The binder covers a stretch of the KANL3/Tex30 alpha/beta hydrolase-like domain-containing protein that is made mostly of loops, where prolines and a phenylalanine lie among histidines, arginines and small residues.

Target sequence: MTLPVLLGHGASGTAASMRPHVEGLRRRHVEASAVDLPRGNAERAVPVFAAMLGERPEAVVIGGHSYGGRVASMLAARQLVTGLVLLSYPLHRPGHPESLRTEHWAHIGCPVLLLSGESDPFARIELLRRSVGVLASAELITYPGVGHGLLAVLDDALDQVARFVNHLASSSRRRQK

The starting design is a 68-residue minibinder: MERIRQELNEGVIHVEISRTEREYVFDVFNRRTGERRVLRYPRDDPSILMLLKQGRITLEELKMLMKD

Co-folded model of the target and the binder:
């Protein structure tokens, strides 16, 4: 049944930083692993993430926290994958809400689940809600009182990721058969 | 809030955040490299106000501010 999930880490982390996410998804019977990404340059991280997809990239869900999600979204714009999971997507830098990191979003052809705190300084909620309209297939879930990062609401966030992945696994089997 | 002083990354990074009449100023010093950076934001920037709502900044947030 399993549809593997590969998760990138944030700007200050490593694959180990995603252990709570990976273990939590595994407890929900979702095959998951973390990807070590070079930090500091998202464009240089895309081929590193791509190398981890293996021989069936169309049968993988990719995603990540913050920077790792941005890298995954850039990959999803260039390579068809089963789904994309964005945890606290860094939509913009503080002070620069006019410079949204969404120019590649129109090229993402897979379903996207976005989970974000409503108090995230790197993703003003009104801009995020407007921006998801560019995605061909998107579901946005937001958490009042939550800033950057979802650890405070991790149980619910992982329930939503598992639901999303299980739905894709069912739909993918039907479409292919 | 007048001035916030933090040590991050196990004491490697010292951050001082202050407010002038027009700006928030982040004065960042890396003790390992000796490098210093100063970041400035408008005092009324909604994202900066939200970032500083809890009176401190995480290492991840600081790295996101300092990215090229």
């Amino acid at each position: 049944m399993t549809l593997p999930v590969l998760l990138g880490h944030g700007a200050s982390g490593t694959a180990a930083s995603m252990r709570p996410h990976v273990e939590g998804l595994r407890r929900r019977h979702v095959e998951a692993s973390a990807v070590d990404l070079p930090r500091g340059n998202a464009e240089r991280a895309v081929p590193v993430f791509a190398a981890m997809l293996g021989e069936r990239p169309e049968a993988v869900v990719i995603g990540g926290h913050s920077y790792g999600g941005r890298v995954a979204s850039m990959l999803a714009a260039r390579q068809l994958v089963t789904g994309l999971v964005l945890l606290s997507y860094p939509l913009h830098r503080p002070g620069h809400p006019e410079s949204l990191r969404t120019e590649h979003w129109a090229h993402i052809g897979c379903p996207v689940l976005l989970l974000s705190g409503e108090s995230d300084p790197f993703a003003r909620i009104e801009l995020l809600r407007r921006s998801v309209g560019v995605l061909a297939s998107a579901e946005l879930i937001t958490y009042p009182g939550v800033g950057h990062g979802l650890l405070a609401v991790l149980d619910d966030a992982l329930d939503q990721v598992a639901r999303f992945v299980n739905h894709l696994a069912s739909s993918s089997r039907r479409r292919q058969k | 809030m007048e001035r916030i002083r933090q040590e991050l990354n196990e004491g490697v990074i010292h951050v001082e955040i202050s407010r002038t009449e027009r700006e928030y100023v982040f004065d960042v010093f890396n003790r390992r490299t000796g490098e210093r950076r100063v970041l400035r934001y408008p005092r009324d920037d909604p994202s900066i106000l939200m970032l500083l709502k809890q009176g401190r900044i995480t290492l991840e947030e600081l790295k996101m501010l300092m990215k090229d």

Each mutant is built from, and compared with, the best design so far, called the reference. All structures and binding effects here are computed, and only experiments could confirm them.

## M64Q

For binding to the target, is M to Q at position 64 an upgrade or a downgrade?

Prediction: A large downgrade. M64, in the binder's second helix, packs against target F122 and H148, and the mutant has no reliable placement. Glutamine is similar in length but polar, which suggests this spot prefers a hydrophobic side chain.

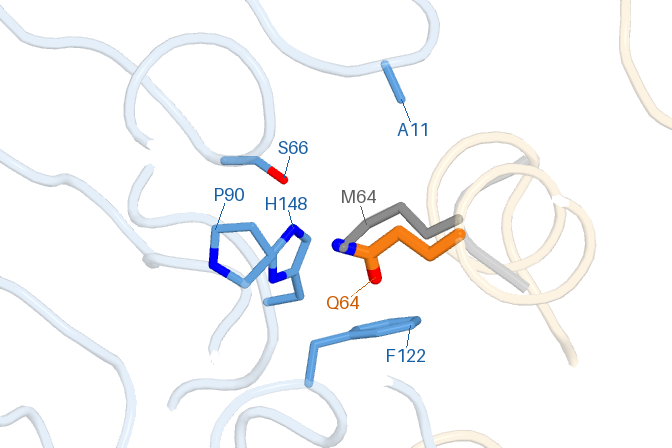
M64Q laid onto the reference pose, with the old side chain gray, the new one orange and target residues, including F122 and H148, blue. In every panel, a dashed line is a polar contact in that particular model; a bond that most other predictions lack is treated as absent in the text.

## M50L, L51A and K67A

What should we expect from M to L at position 50, L to A at 51 and K to A at 67?

Prediction: Probably much weaker binding. In the first helix, M50 touches target S119, D120 and P121, while L51 covers target P121 and F122. The backbone of K67, in the tail, hydrogen-bonds to target R93. The mutant's pose is uncertain. Lost packing at 51 is plausible, but no change is tested alone.

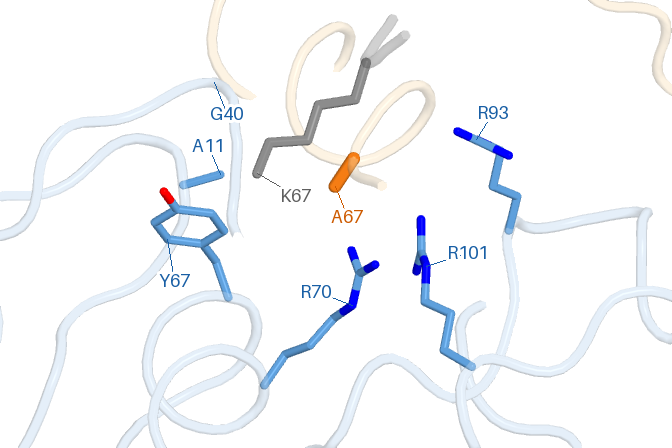
K67A with nearby target residues, including Y67, R93 and R101.

## E61F

Is E to F at position 61 a good idea or a bad idea for binding?

Prediction: Bad idea; binding drops sharply. E61, in the second helix, rests against target F122. Pairing aromatic rings sounds attractive, but no convincing complex emerges, perhaps because the new ring lacks room or the carboxylate matters.

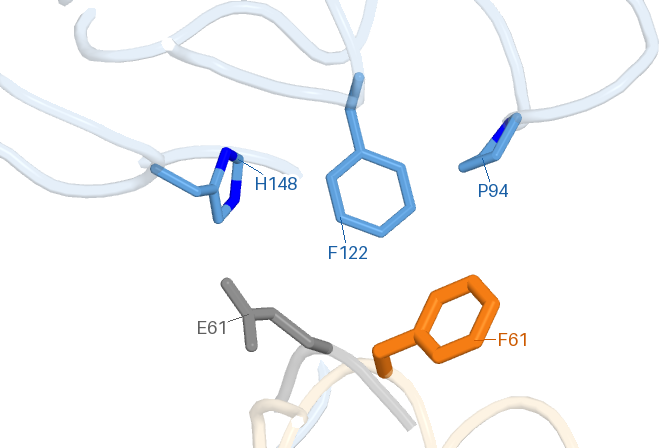
E61F overlaid on the reference pose beside target P94, F122 and H148.

## I48W

What does I to W at position 48 do to the strength of the complex?

Prediction: Weakens it greatly. I48, in the first helix, sits against target P94. The mutant has no dependable pose, possibly because tryptophan crowds a proline already surrounded by binder Y41, S47 and L65.

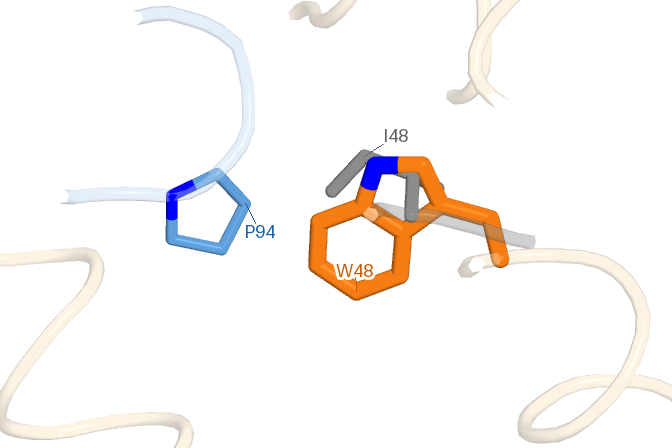
I48W placed on the reference pose next to target P94.

## E61I

Is E to I at position 61 an upgrade or a downgrade for binding?

Prediction: A large downgrade. Where glutamate meets target F122, isoleucine leaves the docking unresolved. Two differently shaped hydrophobic residues now fare poorly here, hinting that glutamate's charge or flexibility matters.

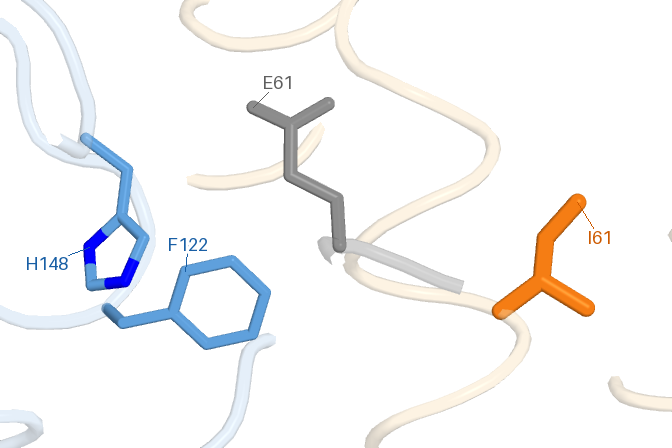
E61I on the reference pose, with target F122 and H148.

## I48M, L51F and L59E

How would binding respond to I to M at position 48, L to F at 51 and L to E at 59?

Prediction: Probably hardly at all. M48 keeps the contact with target P94, and F51 those with target P121 and F122. In the second helix, E59 gives up leucine's contact with target S12, while E61 picks up target H148. The changes may be individually mild or may offset each other. None is carried forward.

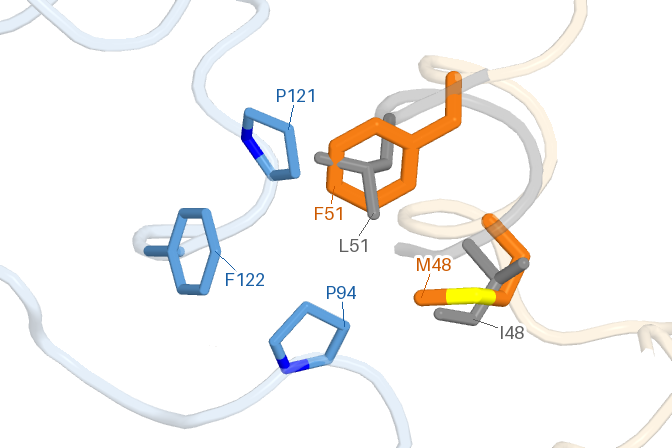
L51F and I48M with target P94, P121 and F122.

## S47K

S to K at position 47: good idea or bad idea?

Prediction: Bad idea; affinity falls steeply. S47, in the first helix, nestles against target P94 and P121 and hydrogen-bonds to the latter's backbone. Lysine yields no clear binding mode, and is probably too long to reproduce that fit.

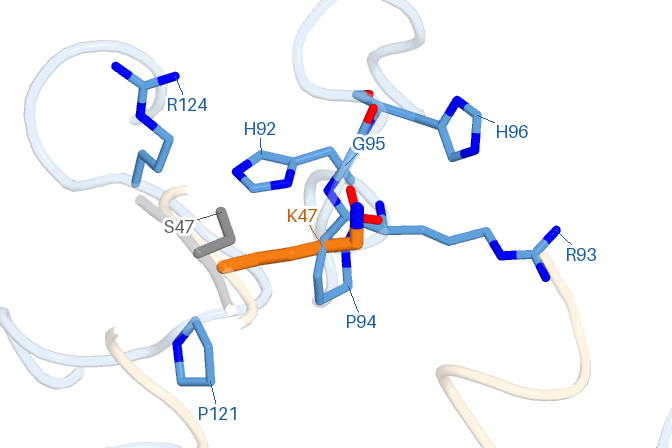
S47K superimposed on the reference pose near target P94, P121 and R124.

## L65E

What does L to E at position 65 do to the complex?

Prediction: Weakens it severely. L65, in the second helix, bridges target P94 and F122, and the mutant cannot be placed with confidence. Burying a charge between those nonpolar rings is likely costly.

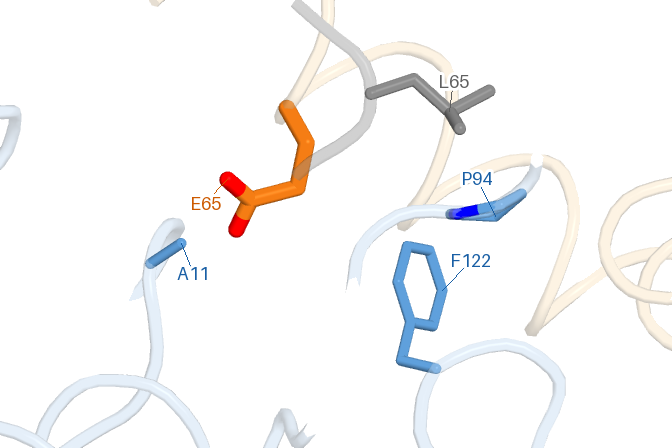
L65E on the reference pose, with target A11, P94 and F122.

## E60K

For binding, is E to K at position 60 an upgrade or a downgrade?

Prediction: A large downgrade. E60, in the second helix, both touches and hydrogen-bonds to target H65. With lysine the pose becomes doubtful, plausibly because a positive amine cannot replace a hydrogen-bond acceptor.

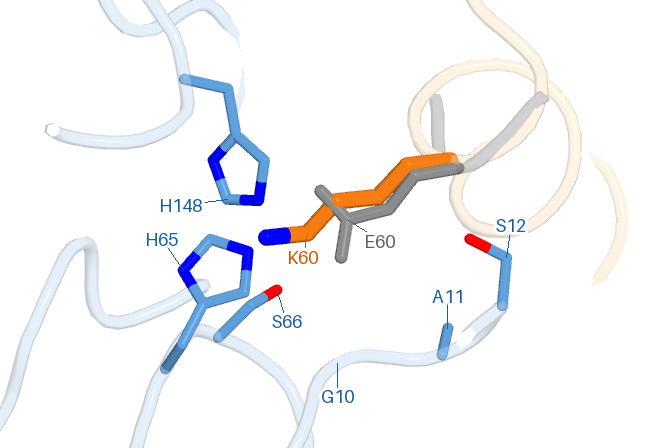
E60K laid onto the reference pose near target H65, S66 and H148.

## E60D

What, if anything, should E to D at position 60 do to binding?

Prediction: Probably weaken it, though less than lysine does. Aspartate keeps the charge, yet the complex is still uncertain. One carbon shorter, it may struggle to reach target H65.

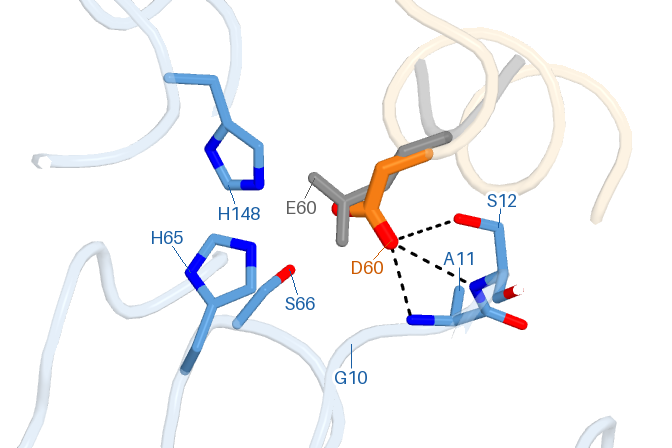
E60D with target S12, H65, S66 and H148.

## L51Y

Is L to Y at position 51 a good idea or a bad one?

Prediction: A bad one; binding drops a long way. Leucine's packing on target P121 and F122 gives way to an unsettled pose. Phenylalanine is tolerated here, albeit alongside other changes, so tyrosine's hydroxyl is a likelier problem than its ring.

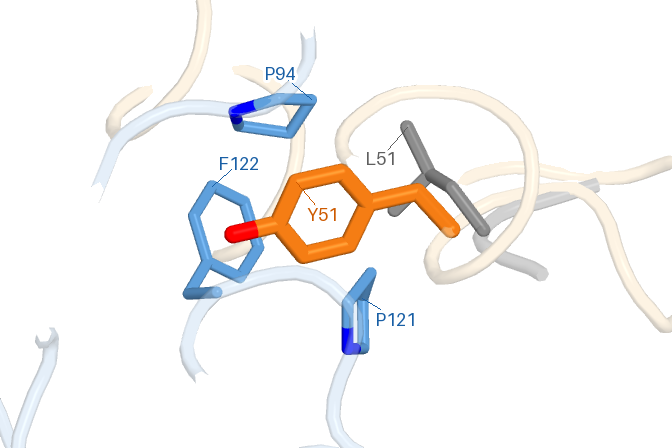
L51Y overlaid on the reference pose beside target P94, P121 and F122.

## E60T, M64V and M66D

What do E to T at position 60, M to V at 64 and M to D at 66 do to the strength of the complex?

Prediction: Weaken it greatly. All three lie in the second helix, where E60 engages target H65, M64 meets target F122 and H148, and M66 has no steady partner. No trustworthy pose remains. Shorter side chains at 60 and 64 may fall short of the target, though the effects cannot be separated.

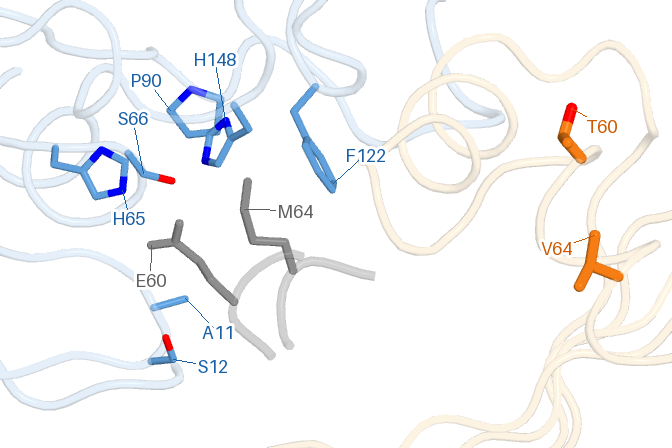
M64V and E60T on the reference pose near target H65, F122 and H148.

## D68P

Is D to P at position 68 an upgrade or a downgrade for binding?

Prediction: An upgrade. The binder's last residue only grazes target R93 before and after, and binder L51 loses touch with target F122, so the contacts do not explain the gain. Proline might stiffen the tail. This mutant becomes the reference.

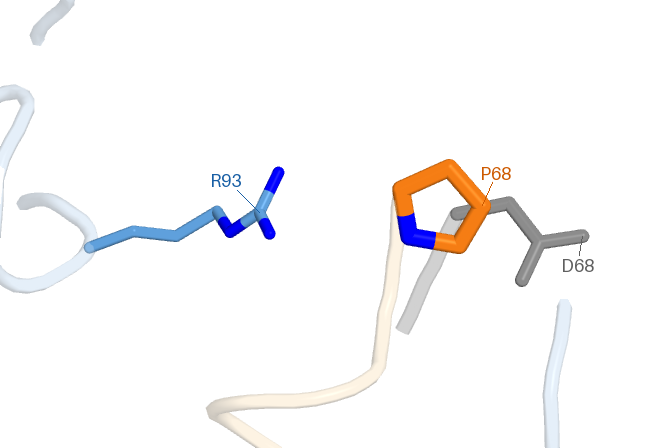
D68P beside target R93.

## Y41F, M50L and K63M

What should we expect from Y to F at position 41, M to L at 50 and K to M at 63?

Prediction: Probably stronger binding. F41, in the fourth strand, keeps tyrosine's contact with target P94. In the current reference M50 touches target S119 and D120, whereas L50 touches S119 and P121. In the second helix, K63 lies against target A11 and S12, close to the target's positive R39. M63 retains the S12 contact and removes that pairing of like charges, which may help, although the credit belongs to the trio. All three join the reference.

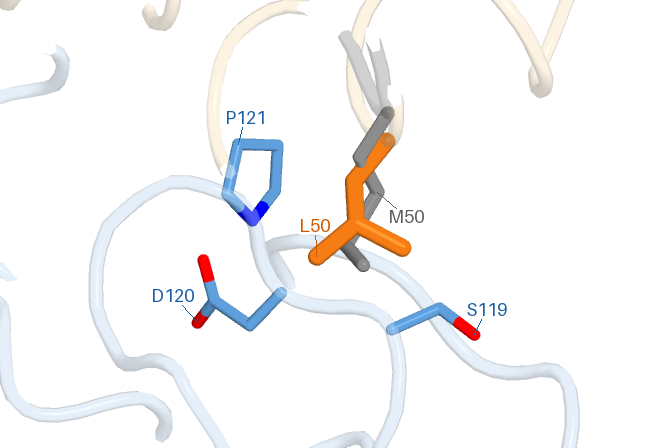
M50L with target S119, D120 and P121.

## L51K, L59A and E60F

L to K at position 51, L to A at 59 and E to F at 60: good idea or bad idea?

Prediction: Bad idea; binding falls sharply. The original residues meet target P121, S12 and H65 respectively, and the mutant finds no definite position. A charge at 51 and the missing acid at 60 are both suspects, given the earlier single changes.

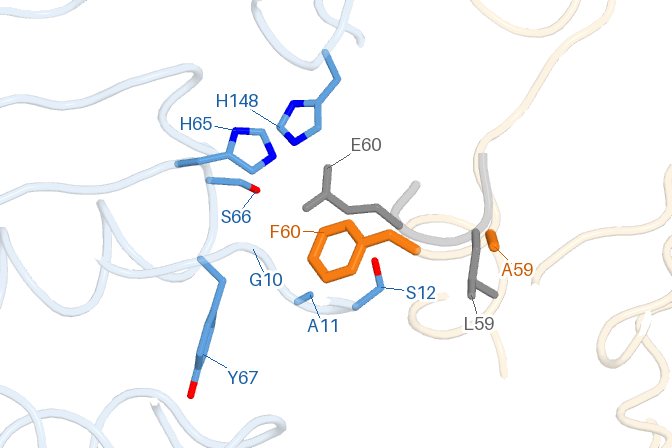
E60F and L59A placed on the reference pose near target A11, S12 and H65.

## P46L, S47A and M63R

What do P to L at position 46, S to A at 47 and M to R at 63 do to the complex?

Prediction: Weaken it severely. In the reference, P46 in the first helix touches target R124, S47 hydrogen-bonds to target P121, and M63 rests on target S12. The mutant's docking is unclear. Alanine lacks serine's hydroxyl, and arginine may restore repulsion with target R39, but any of the three could contribute.

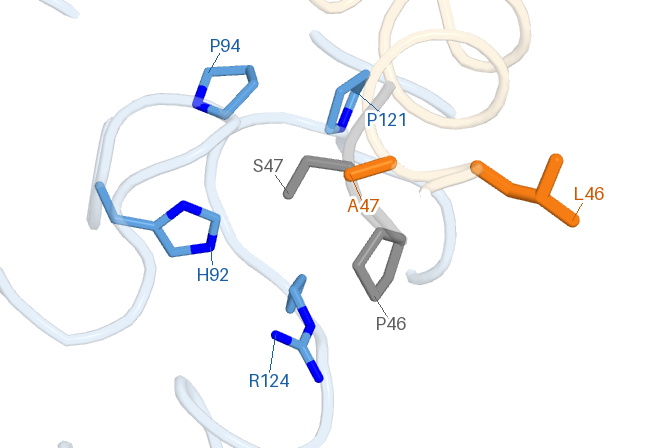
S47A and P46L on the reference pose, with target H92, P94, P121 and R124.

## K67L

For binding to the target, is K to L at position 67 an upgrade or a downgrade?

Prediction: An upgrade. This tail residue keeps its backbone hydrogen bond to target R93, adds one to target R101, and now packs against target G40 and Y67. Elsewhere, binder L51 regains target F122, M64 trades target H148 for A11 and P90, and P46 leaves target R124. Leucine probably settles more easily than a positive lysine among the target's arginines. The change is kept.

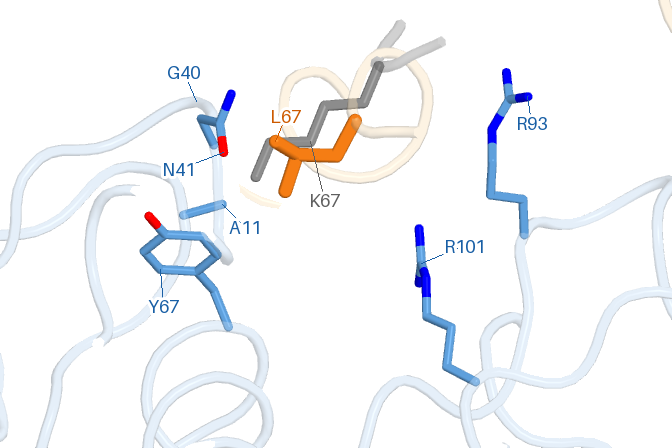
K67L with target G40, Y67, R93 and R101.

## What this target wants

The best design overall carries Y41F, M50L, K63M, K67L and D68P, and is predicted to bind far better than the start, with a confidently modelled interface.

Final sequence: MERIRQELNEGVIHVEISRTEREYVFDVFNRRTGERRVLRFPRDDPSILLLLKQGRITLEELMMLMLP

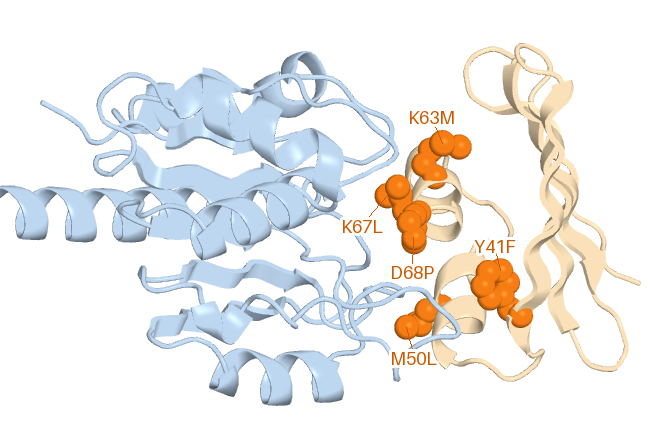
The final complex, with the target pale blue, the binder pale orange and side chains that differ from the start as orange spheres.

The predictions favor hydrophobic cover for target P94, P121 and F122, supplied by binder F41, I48, L50, L51, M64 and L65. Methionine at 48 and phenylalanine at 51 appear tolerable, while tryptophan at 48, tyrosine at 51, glutamine at 64 and glutamate at 65 are strongly disfavored.

Around that patch, they favor keeping particular polar residues: a small serine at 47 for the backbone of target P121, a full-length glutamate at 60 for target H65, and glutamate over phenylalanine or isoleucine at 61.

Toward the binder's C terminus, near the target's arginines, they favor leucine at 67, proline at 68 and, on evidence from a combined change, methionine at 63. Lysine is best avoided at 47, 60 and 67, and positive charge probably at 51 and 63 as well.